# A helical minibinder on the surface of HigA

The binder covered a mostly helical surface of HigA, a bacterial addiction module antidote protein. The site ran from the N-terminal loop across a glutamate-rich helix to a second helical stretch, with hydrophobic side chains among the acidic ones.

Target sequence: MKKIPNVHPGEILYEEFLLPMNITAYRLAKETKLNPTRISEIIHGKRGISADTALRFSKFFGNSVEFWMGIQDEYEIREERERISSELKEIKNYKELINA

Starting minibinder, 89 residues: SKREERRLEISEALMYYLIKRGSGKSEEEIKKILKKIREKYKEAVKKGKPTSKAFMELDKIIREAGGDPEKFLKLLAENAEKLEKLLEE

This is the structural model for those sequences.
Amino acid sequence: MKKIPNVHPGEILYEEFLLPMNITAYRLAKETKLNPTRISEIIHGKRGISADTALRFSKFFGNSVEFWMGIQDEYEIREERERISSELKEIKNYKELINA
Amino acid sequence: SKREERRLEISEALMYYLIKRGSGKSEEEIKKILKKIREKYKEAVKKGKPTSKAFMELDKIIREAGGDPEKFLKLLAENAEKLEKLLEE
Repeated sequence: MKKIPNVHPGEILYEEFLLPMNITAYRLAKETKLNPTRISEIIHGKRGISADTALRFSKFFGNSVEFWMGIQDEYEIREERERISSELKEIKNYKELINA
Repeated sequence: SKREERRLEISEALMYYLIKRGSGKSEEEIKKILKKIREKYKEAVKKGKPTSKAFMELDKIIREAGGDPEKFLKLLAENAEKLEKLLEE
């Protein structure tokens, strides 16, 4: 196995929860009292999972809020690490600044 | 199929994340763990079986471990048969 893909939380929601459980995006929106447009945007990778959404998903699915917040954090960190990798290399740890 | 392959990638990514959160192991060590169990979840995905129950059980184990990697790995081992059965259902 070569590389673990970075997967948007919306894909996890759709492919690992909604589809196997026969729950439509519309039904999820109704049961969590969220705007159906927000659910659609999450599923299609256009919107992340906020703490508000994570709390609602946690209640509905019965897993932890940390589950939803964690997959969002993992996605964001991996995306940003790739995007700003060159700039990160130029940032010195504070200990490097005191060794003069 | 393409959809089947993508779902397998998503399942692997989710398993990777959950094991990382619970164990704190390096990416390379987690890849070794995933390789050992890859055929089990690959078979579940091919059969169109739901895997969300196994992921929710894994999330429960992470919470029970309370941030202690050794306790997580012990609980994971103790619940391995349950997790395998959830993938087969």

All structures and binding effects here were predicted by a model, and experiments might show something different.

## The rim of the interface

The first edit was Arg63Leu, in binder helix 3, where the arginine had rested against target Ser64. Swapping it in was predicted to leave an about equally good binder, so the starting design remained the running best. Leucine also lay against Ser64, suggesting that this contact did not need a positive charge.

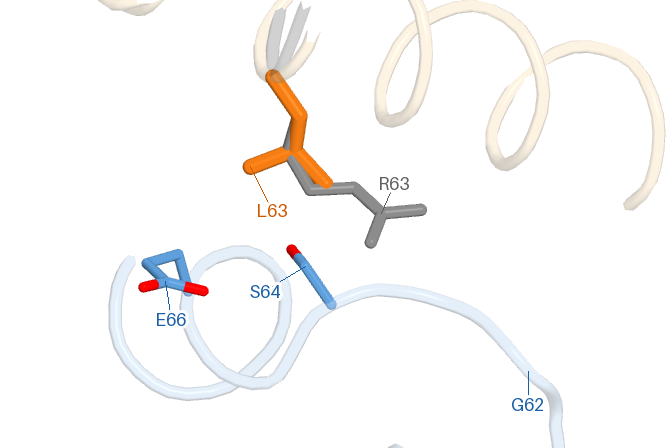
Arg63Leu, with the old side chain in gray, the new one in orange, and target Gly62, Ser64 and Glu66 in blue. Only one of the repeated predictions is pictured each time, with dashes for its possible hydrogen bonds; only those that persist from model to model count as bonds in the text.

Tyr41Val changed a helix 2 residue that had only grazed target Met1. Under this edit, the modelled interface became neither stronger nor weaker, and tyrosine stayed. Valine made no lasting contact, and binder Arg7 lost its hydrogen bond to the target Glu15 backbone, apparently at little cost.

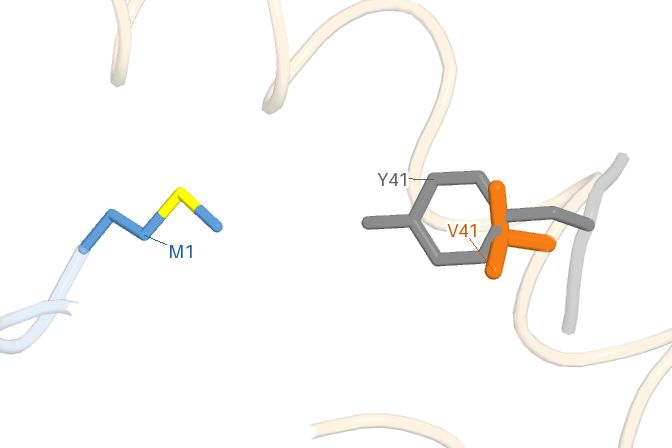
Tyr41Val beside target Met1.

Tyr16Glu/Lys31Asp replaced residues in helices 1 and 2 that had both leaned on target Ile4, with the lysine also hydrogen-bonding to the target Lys2 backbone. The predicted direction for binding was steeply downward. The variant could not be placed reliably on the target, so its contacts were unknown. Short acidic side chains probably made poor partners for the hydrophobic Ile4, though neither edit was tested alone.

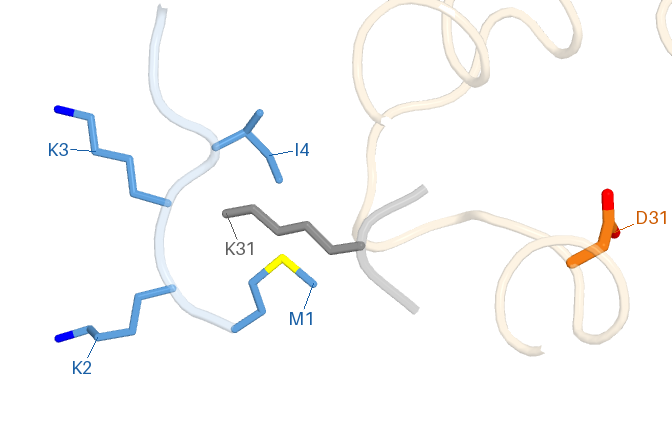
Lys31Asp near target Met1, Lys2, Lys3 and Ile4, with the variant laid onto the earlier design's pose.

Arg21Trp altered a helix 1 residue that had touched target Glu66 and hydrogen-bonded to its backbone. If this edit were made, the model indicated, binding would probably be about the same, and it was not kept. Tryptophan lay against target Glu66 and Phe67, perhaps making up for the lost bond with aromatic contact.

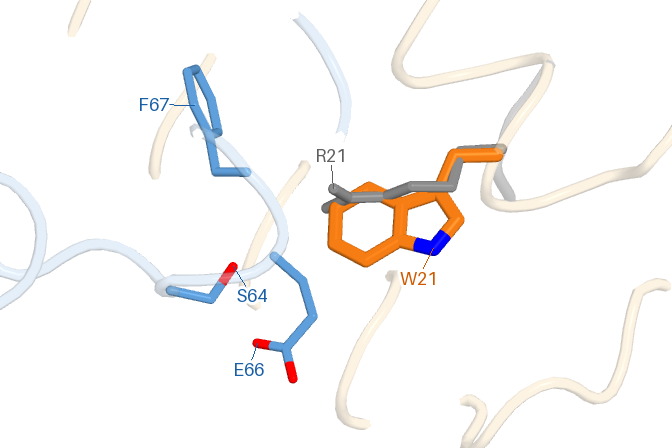
Arg21Trp with target Ser64, Glu66 and Phe67.

Arg3Lys/Tyr17Ala also fell in helix 1, where Arg3 had formed a salt bridge with target Glu15 and Tyr17 had covered target Gly70, Ile71 and Glu74. Once the pair was introduced, the computed interaction persisted essentially unaltered, and the running best stood. Lys3 found no steady partner, Ala17 reached only Glu74, and the backbone bond from binder Arg7 disappeared. New contacts, from binder Tyr16 to target Glu74 and binder Lys31 to target Lys3, may have compensated.

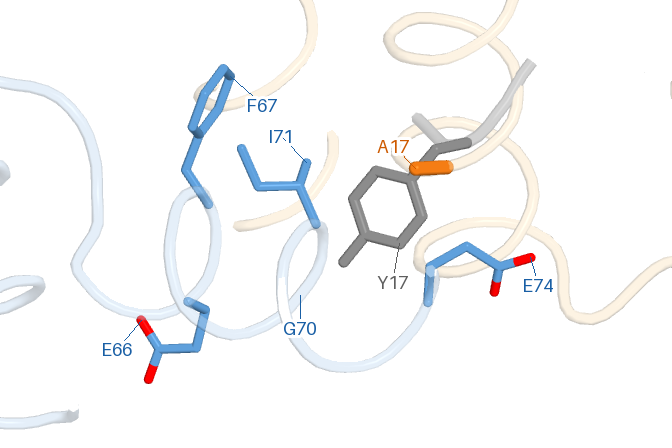
Tyr17Ala facing target Gly70, Ile71 and Glu74.

## Around target Glu16 and Phe17

Phe55Leu removed a helix 3 ring that had rested on target Glu16. The swap left a weaker predicted binder. Leucine still touched Glu16, but may have covered it less fully than the flat ring. Binder Arg7 again lost its backbone bond, a change that earlier variants had tolerated.

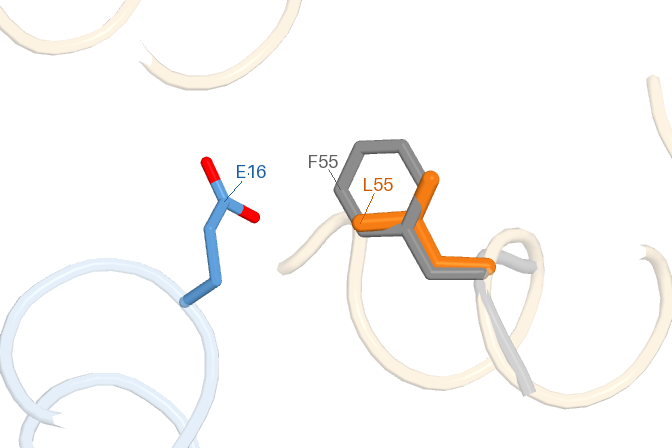
Phe55Leu against target Glu16.

Arg63Lys returned to the binder arginine beside target Ser64. With this edit, the interface was expected to be about as strong as before, and arginine stayed. Lysine held no steady contact, which suggested that the arginine had contributed little.

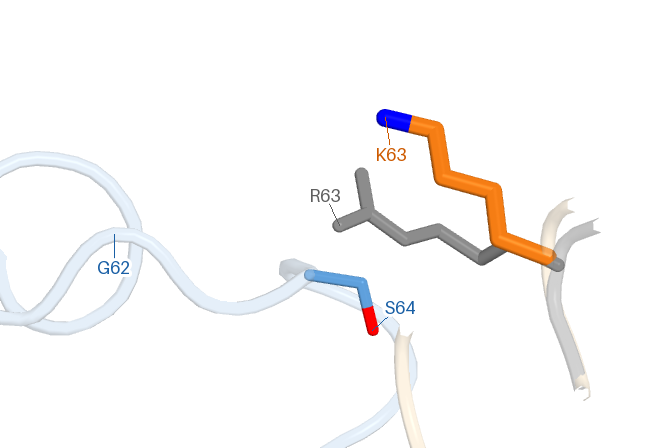
Arg63Lys near target Gly62 and Ser64.

Ala13Gly/Leu14Tyr changed the middle of helix 1, where alanine had met target Val7 and leucine had sat against target Ile12 and Phe67. Predicted binding moved downward. Gly13 only brushed target Ile4, Pro5 and Val7, while Tyr14 kept leucine's partners and added target Glu16. Among other shifts, binder Thr51 lost its hydrogen bond to Glu16, and binder Ser52 left target Phe17. Tyrosine may have crowded the interface, or glycine may have loosened the helix.

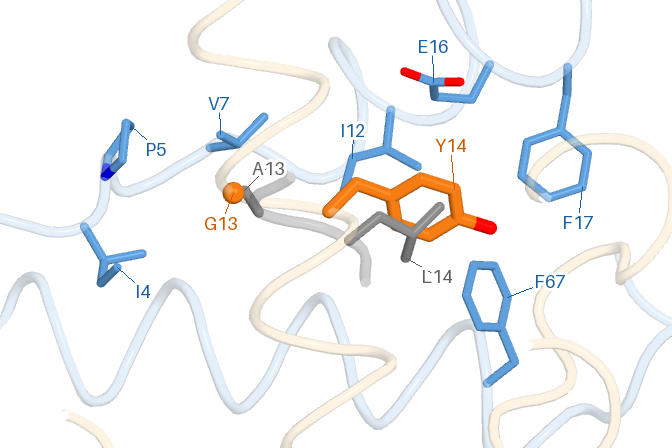
Ala13Gly/Leu14Tyr among target Val7, Ile12, Glu16, Phe17 and Phe67.

Ser52Asn lengthened a small helix 3 side chain that had touched target Phe17. If it were made, by the model's account, binding would probably be improved, and this variant became the running best. Asparagine kept the Phe17 contact, and binder Met56 now also reached target Gly62. The larger polar group may have seated helix 3 more snugly.

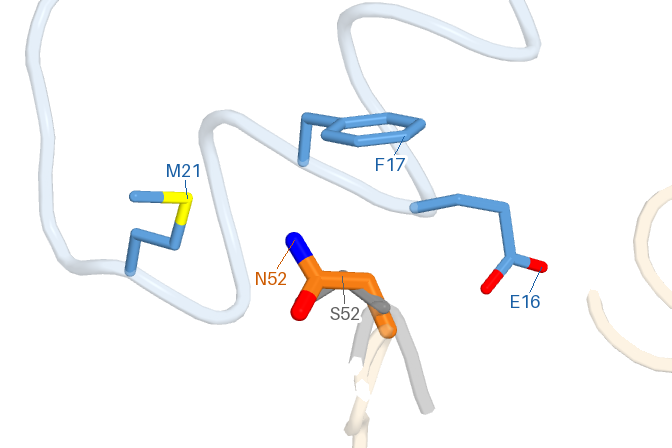
Ser52Asn with target Glu16, Phe17 and Met21.

## The target's Ser64 loop and its neighbours

In Tyr41Ile/Met56His, the tyrosine had skimmed target Met1, while the helix 3 methionine had lain across target Phe17, Gly62 and Asn63. Once both edits were in, the predicted interaction weakened. Ile41 had no stable contact, and His56 kept Phe17 and Asn63 but not Gly62. Binder Tyr17 also shifted from target Gly70 toward Asn6, Val7 and Ile12. Since position 41 had tolerated valine, replacing the flexible methionine with a polar ring seemed the likelier cause, though it was not isolated.

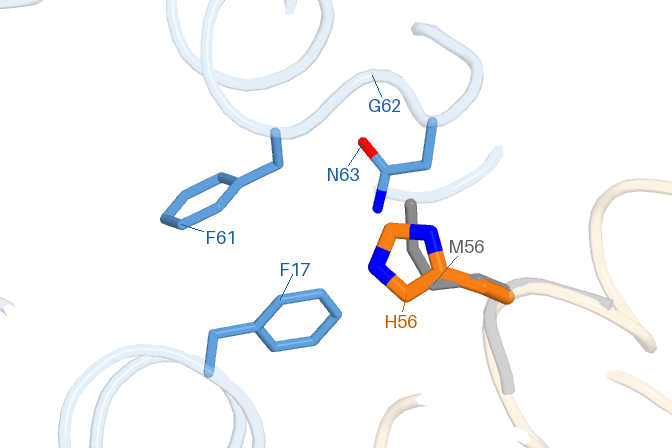
Met56His beside target Phe17, Phe61, Gly62 and Asn63.

Ile10Val/Asp59Leu spanned helices 1 and 3. Ile10 had nestled among target Val7, Glu11, Ile12, Glu15 and Glu16, while Asp59 had touched target Phe67 and hydrogen-bonded to the backbone and side chain of target Ser64. Swapping in the pair gave a weaker binder in the prediction. Valine kept the same neighbours, but Leu59 lost the aspartate's contacts and met target Pro20 instead. The missing Ser64 bonds offered a plausible explanation, although valine's smaller volume could also have mattered.

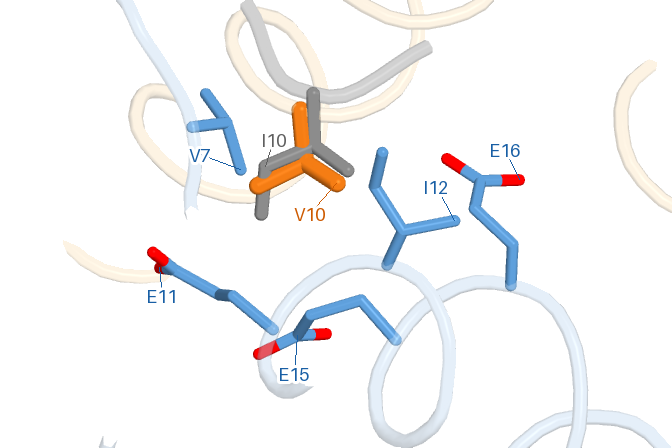
Ile10Val among target Val7, Glu11, Ile12, Glu15 and Glu16.

Tyr17His/Arg63Gln replaced the binder ring over target Gly70, Ile71 and Glu74 and the arginine against target Ser64. Under these edits, the modelled interface became stronger, and both joined Asn52 in the running best. Histidine retained Gly70 and Ile71, while glutamine stayed against Ser64 and added a hydrogen bond to it. An amide suits a serine partner, so that bond may have helped, but the gain could not be assigned to either edit.

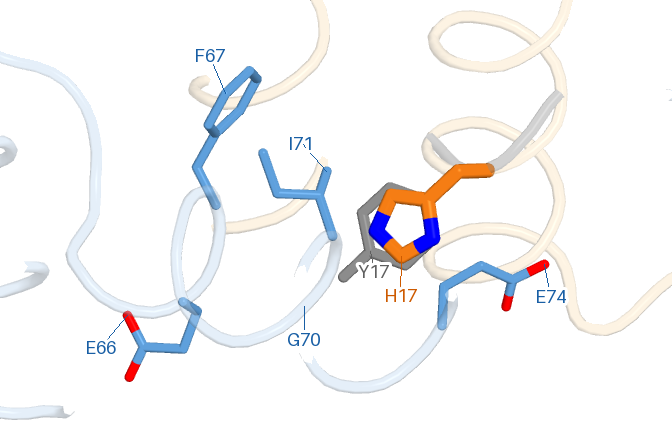
Tyr17His facing target Gly70, Ile71 and Glu74.

## The edge near target Glu66

Arg21Gln/Lys25Leu changed the binder arginine bonded to the target Glu66 backbone and a loop lysine with no regular target partner. The computed direction for binding was sharply downward. Gln21 touched target Gly70, and Leu25 remained unengaged. Further off, target Glu16 lost its salt bridge with binder Arg7 and its backbone-mediated hydrogen bonds with binder Ser11 and Asn52, suggesting a wider disturbance.

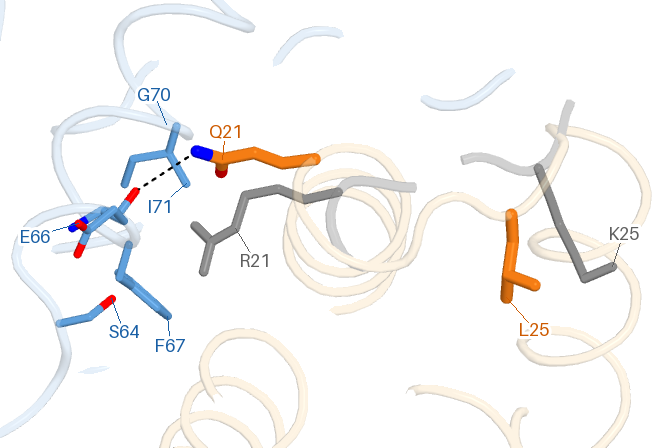
Arg21Gln/Lys25Leu with target Glu66, Phe67 and Gly70.

Arg21Asp/Asn52His replaced side chains that had hydrogen-bonded to the target backbone in the running best, at Glu66 and Glu16 respectively. Were both edits made, binding was expected to be compromised. Asp21 fell out of steady contact, His52 lay on target Phe17 and Met21 without the backbone bond, and binder Met56 left target Asn63. Either the lost bonds or an acid placed near Glu66 could have been responsible.

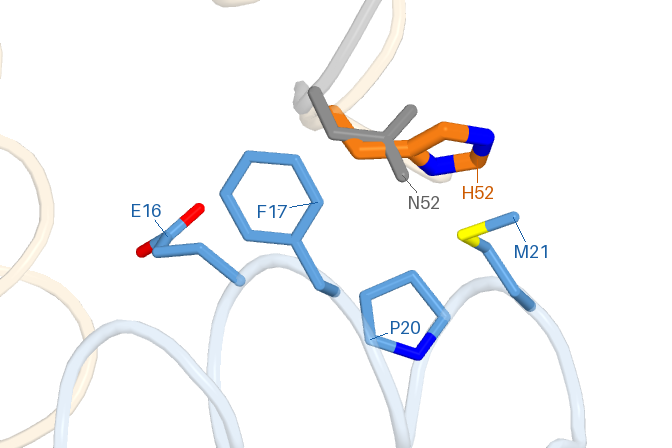
Asn52His near target Glu16, Phe17, Pro20 and Met21.

Arg21Gln next came alone, again replacing the partner of target Glu66. Once it was introduced, the predicted interaction persisted much as before, and arginine was retained. Glutamine scarcely reached Glu66, so that backbone bond appeared dispensable. The earlier steep drop therefore probably arose from Lys25Leu or from the combination, although no direct contact of residue 25 explained it.

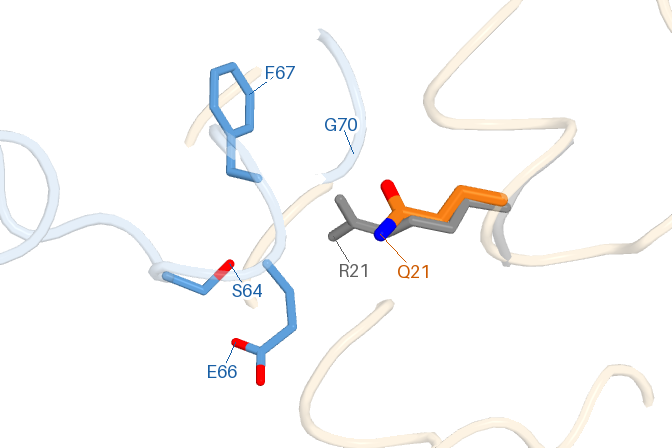
Arg21Gln with target Ser64, Glu66, Phe67 and Gly70.

## The middle of binder helix 1

In Glu12Trp/His17Val, the glutamate had lightly touched target Met1 and Ile4, and the histidine had covered target Gly70 and Ile71. The swap left a binder predicted to be weaker. Trp12 rested on Met1, and Val17 on target Ile71 and Glu74. Contacts grew along the target's N-terminal loop, but binder Ser11 and Asn52 lost their backbone-mediated bonds with target Glu16, possibly a poor exchange.

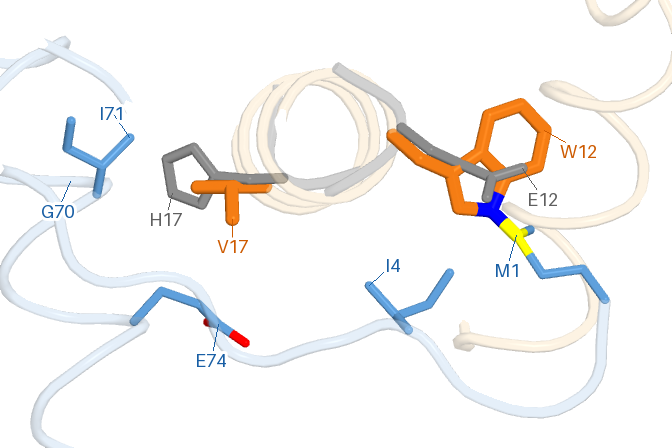
Glu12Trp/His17Val with target Met1, Ile4, Gly70, Ile71 and Glu74.

Glu12Met/Leu14Tyr changed the same lightly engaged glutamate and the leucine against target Ile12 and Phe67. Under this pair, the computed interface became far weaker. Met12 touched target Met1, and Tyr14 extended its reach to target Glu16 and Phe17. Glu16 lost its salt bridge with binder Arg7 and its backbone-mediated bond with binder Ser11, while binder Arg21 switched its hydrogen bond from target Glu66 to Ser64. Both Tyr14 variants had disturbed bonds to Glu16, suggesting that tyrosine was too bulky here, though it was never tested alone.

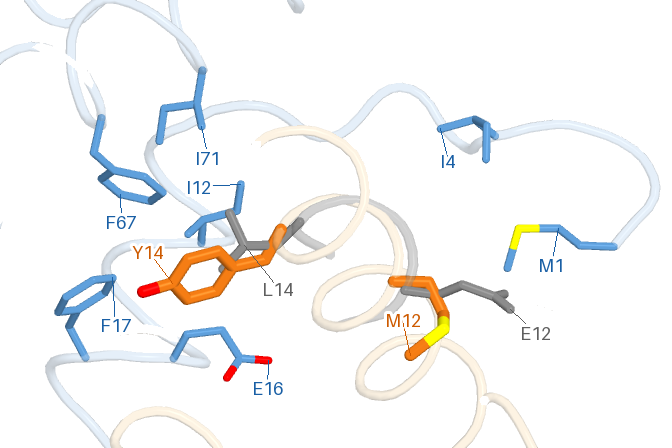
Glu12Met/Leu14Tyr among target Met1, Ile12, Glu16, Phe17 and Phe67.

## The whole interface

The best design overall carried Tyr17His/Ser52Asn/Arg63Gln. It was predicted to bind far better than the start, with a confidently modelled interface.

Final sequence: SKREERRLEISEALMYHLIKRGSGKSEEEIKKILKKIREKYKEAVKKGKPTNKAFMELDKIIQEAGGDPEKFLKLLAENAEKLEKLLEE

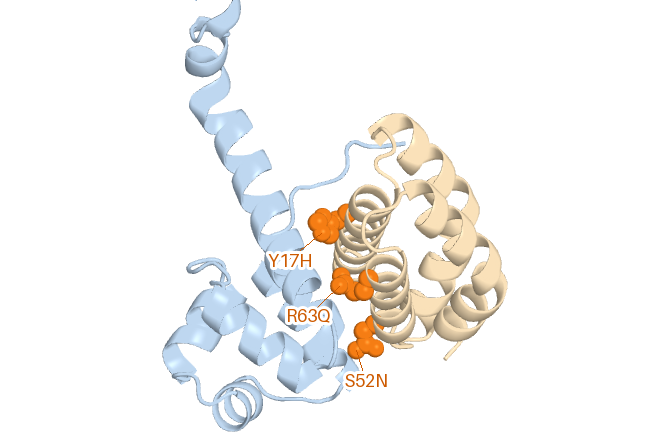
The whole final complex, with the target in pale blue, the binder in pale orange, and the side chains changed by Tyr17His/Ser52Asn/Arg63Gln as orange spheres.

The predictions favored a binder with a closely fitted hydrophobic centre: Ile10, Ala13, Leu14 and Leu18 over the target patch of Val7, Ile12 and Phe67, with an aromatic ring at position 55 and probably a flexible nonpolar chain at 56. Around it, binder Arg7, Ser11, Thr51 and Asn52 gave target Glu16 charged or polar partners, and binder Asp59 and Gln63 did the same for target Ser64. The amide at 52 helped alone, whereas His17 and Gln63 were supported only as a pair. Binder positions 21 and 41 tolerated some change.

The predictions disfavored leucine at binder position 55 and, on the evidence of paired edits, acids at 16 and 31, tyrosine at 14, histidine at 56, and leucine at 25 or 59. Overall, they favored keeping the hydrophobic centre at its existing size and preserving the hydrogen bonds to target Glu16 and Ser64.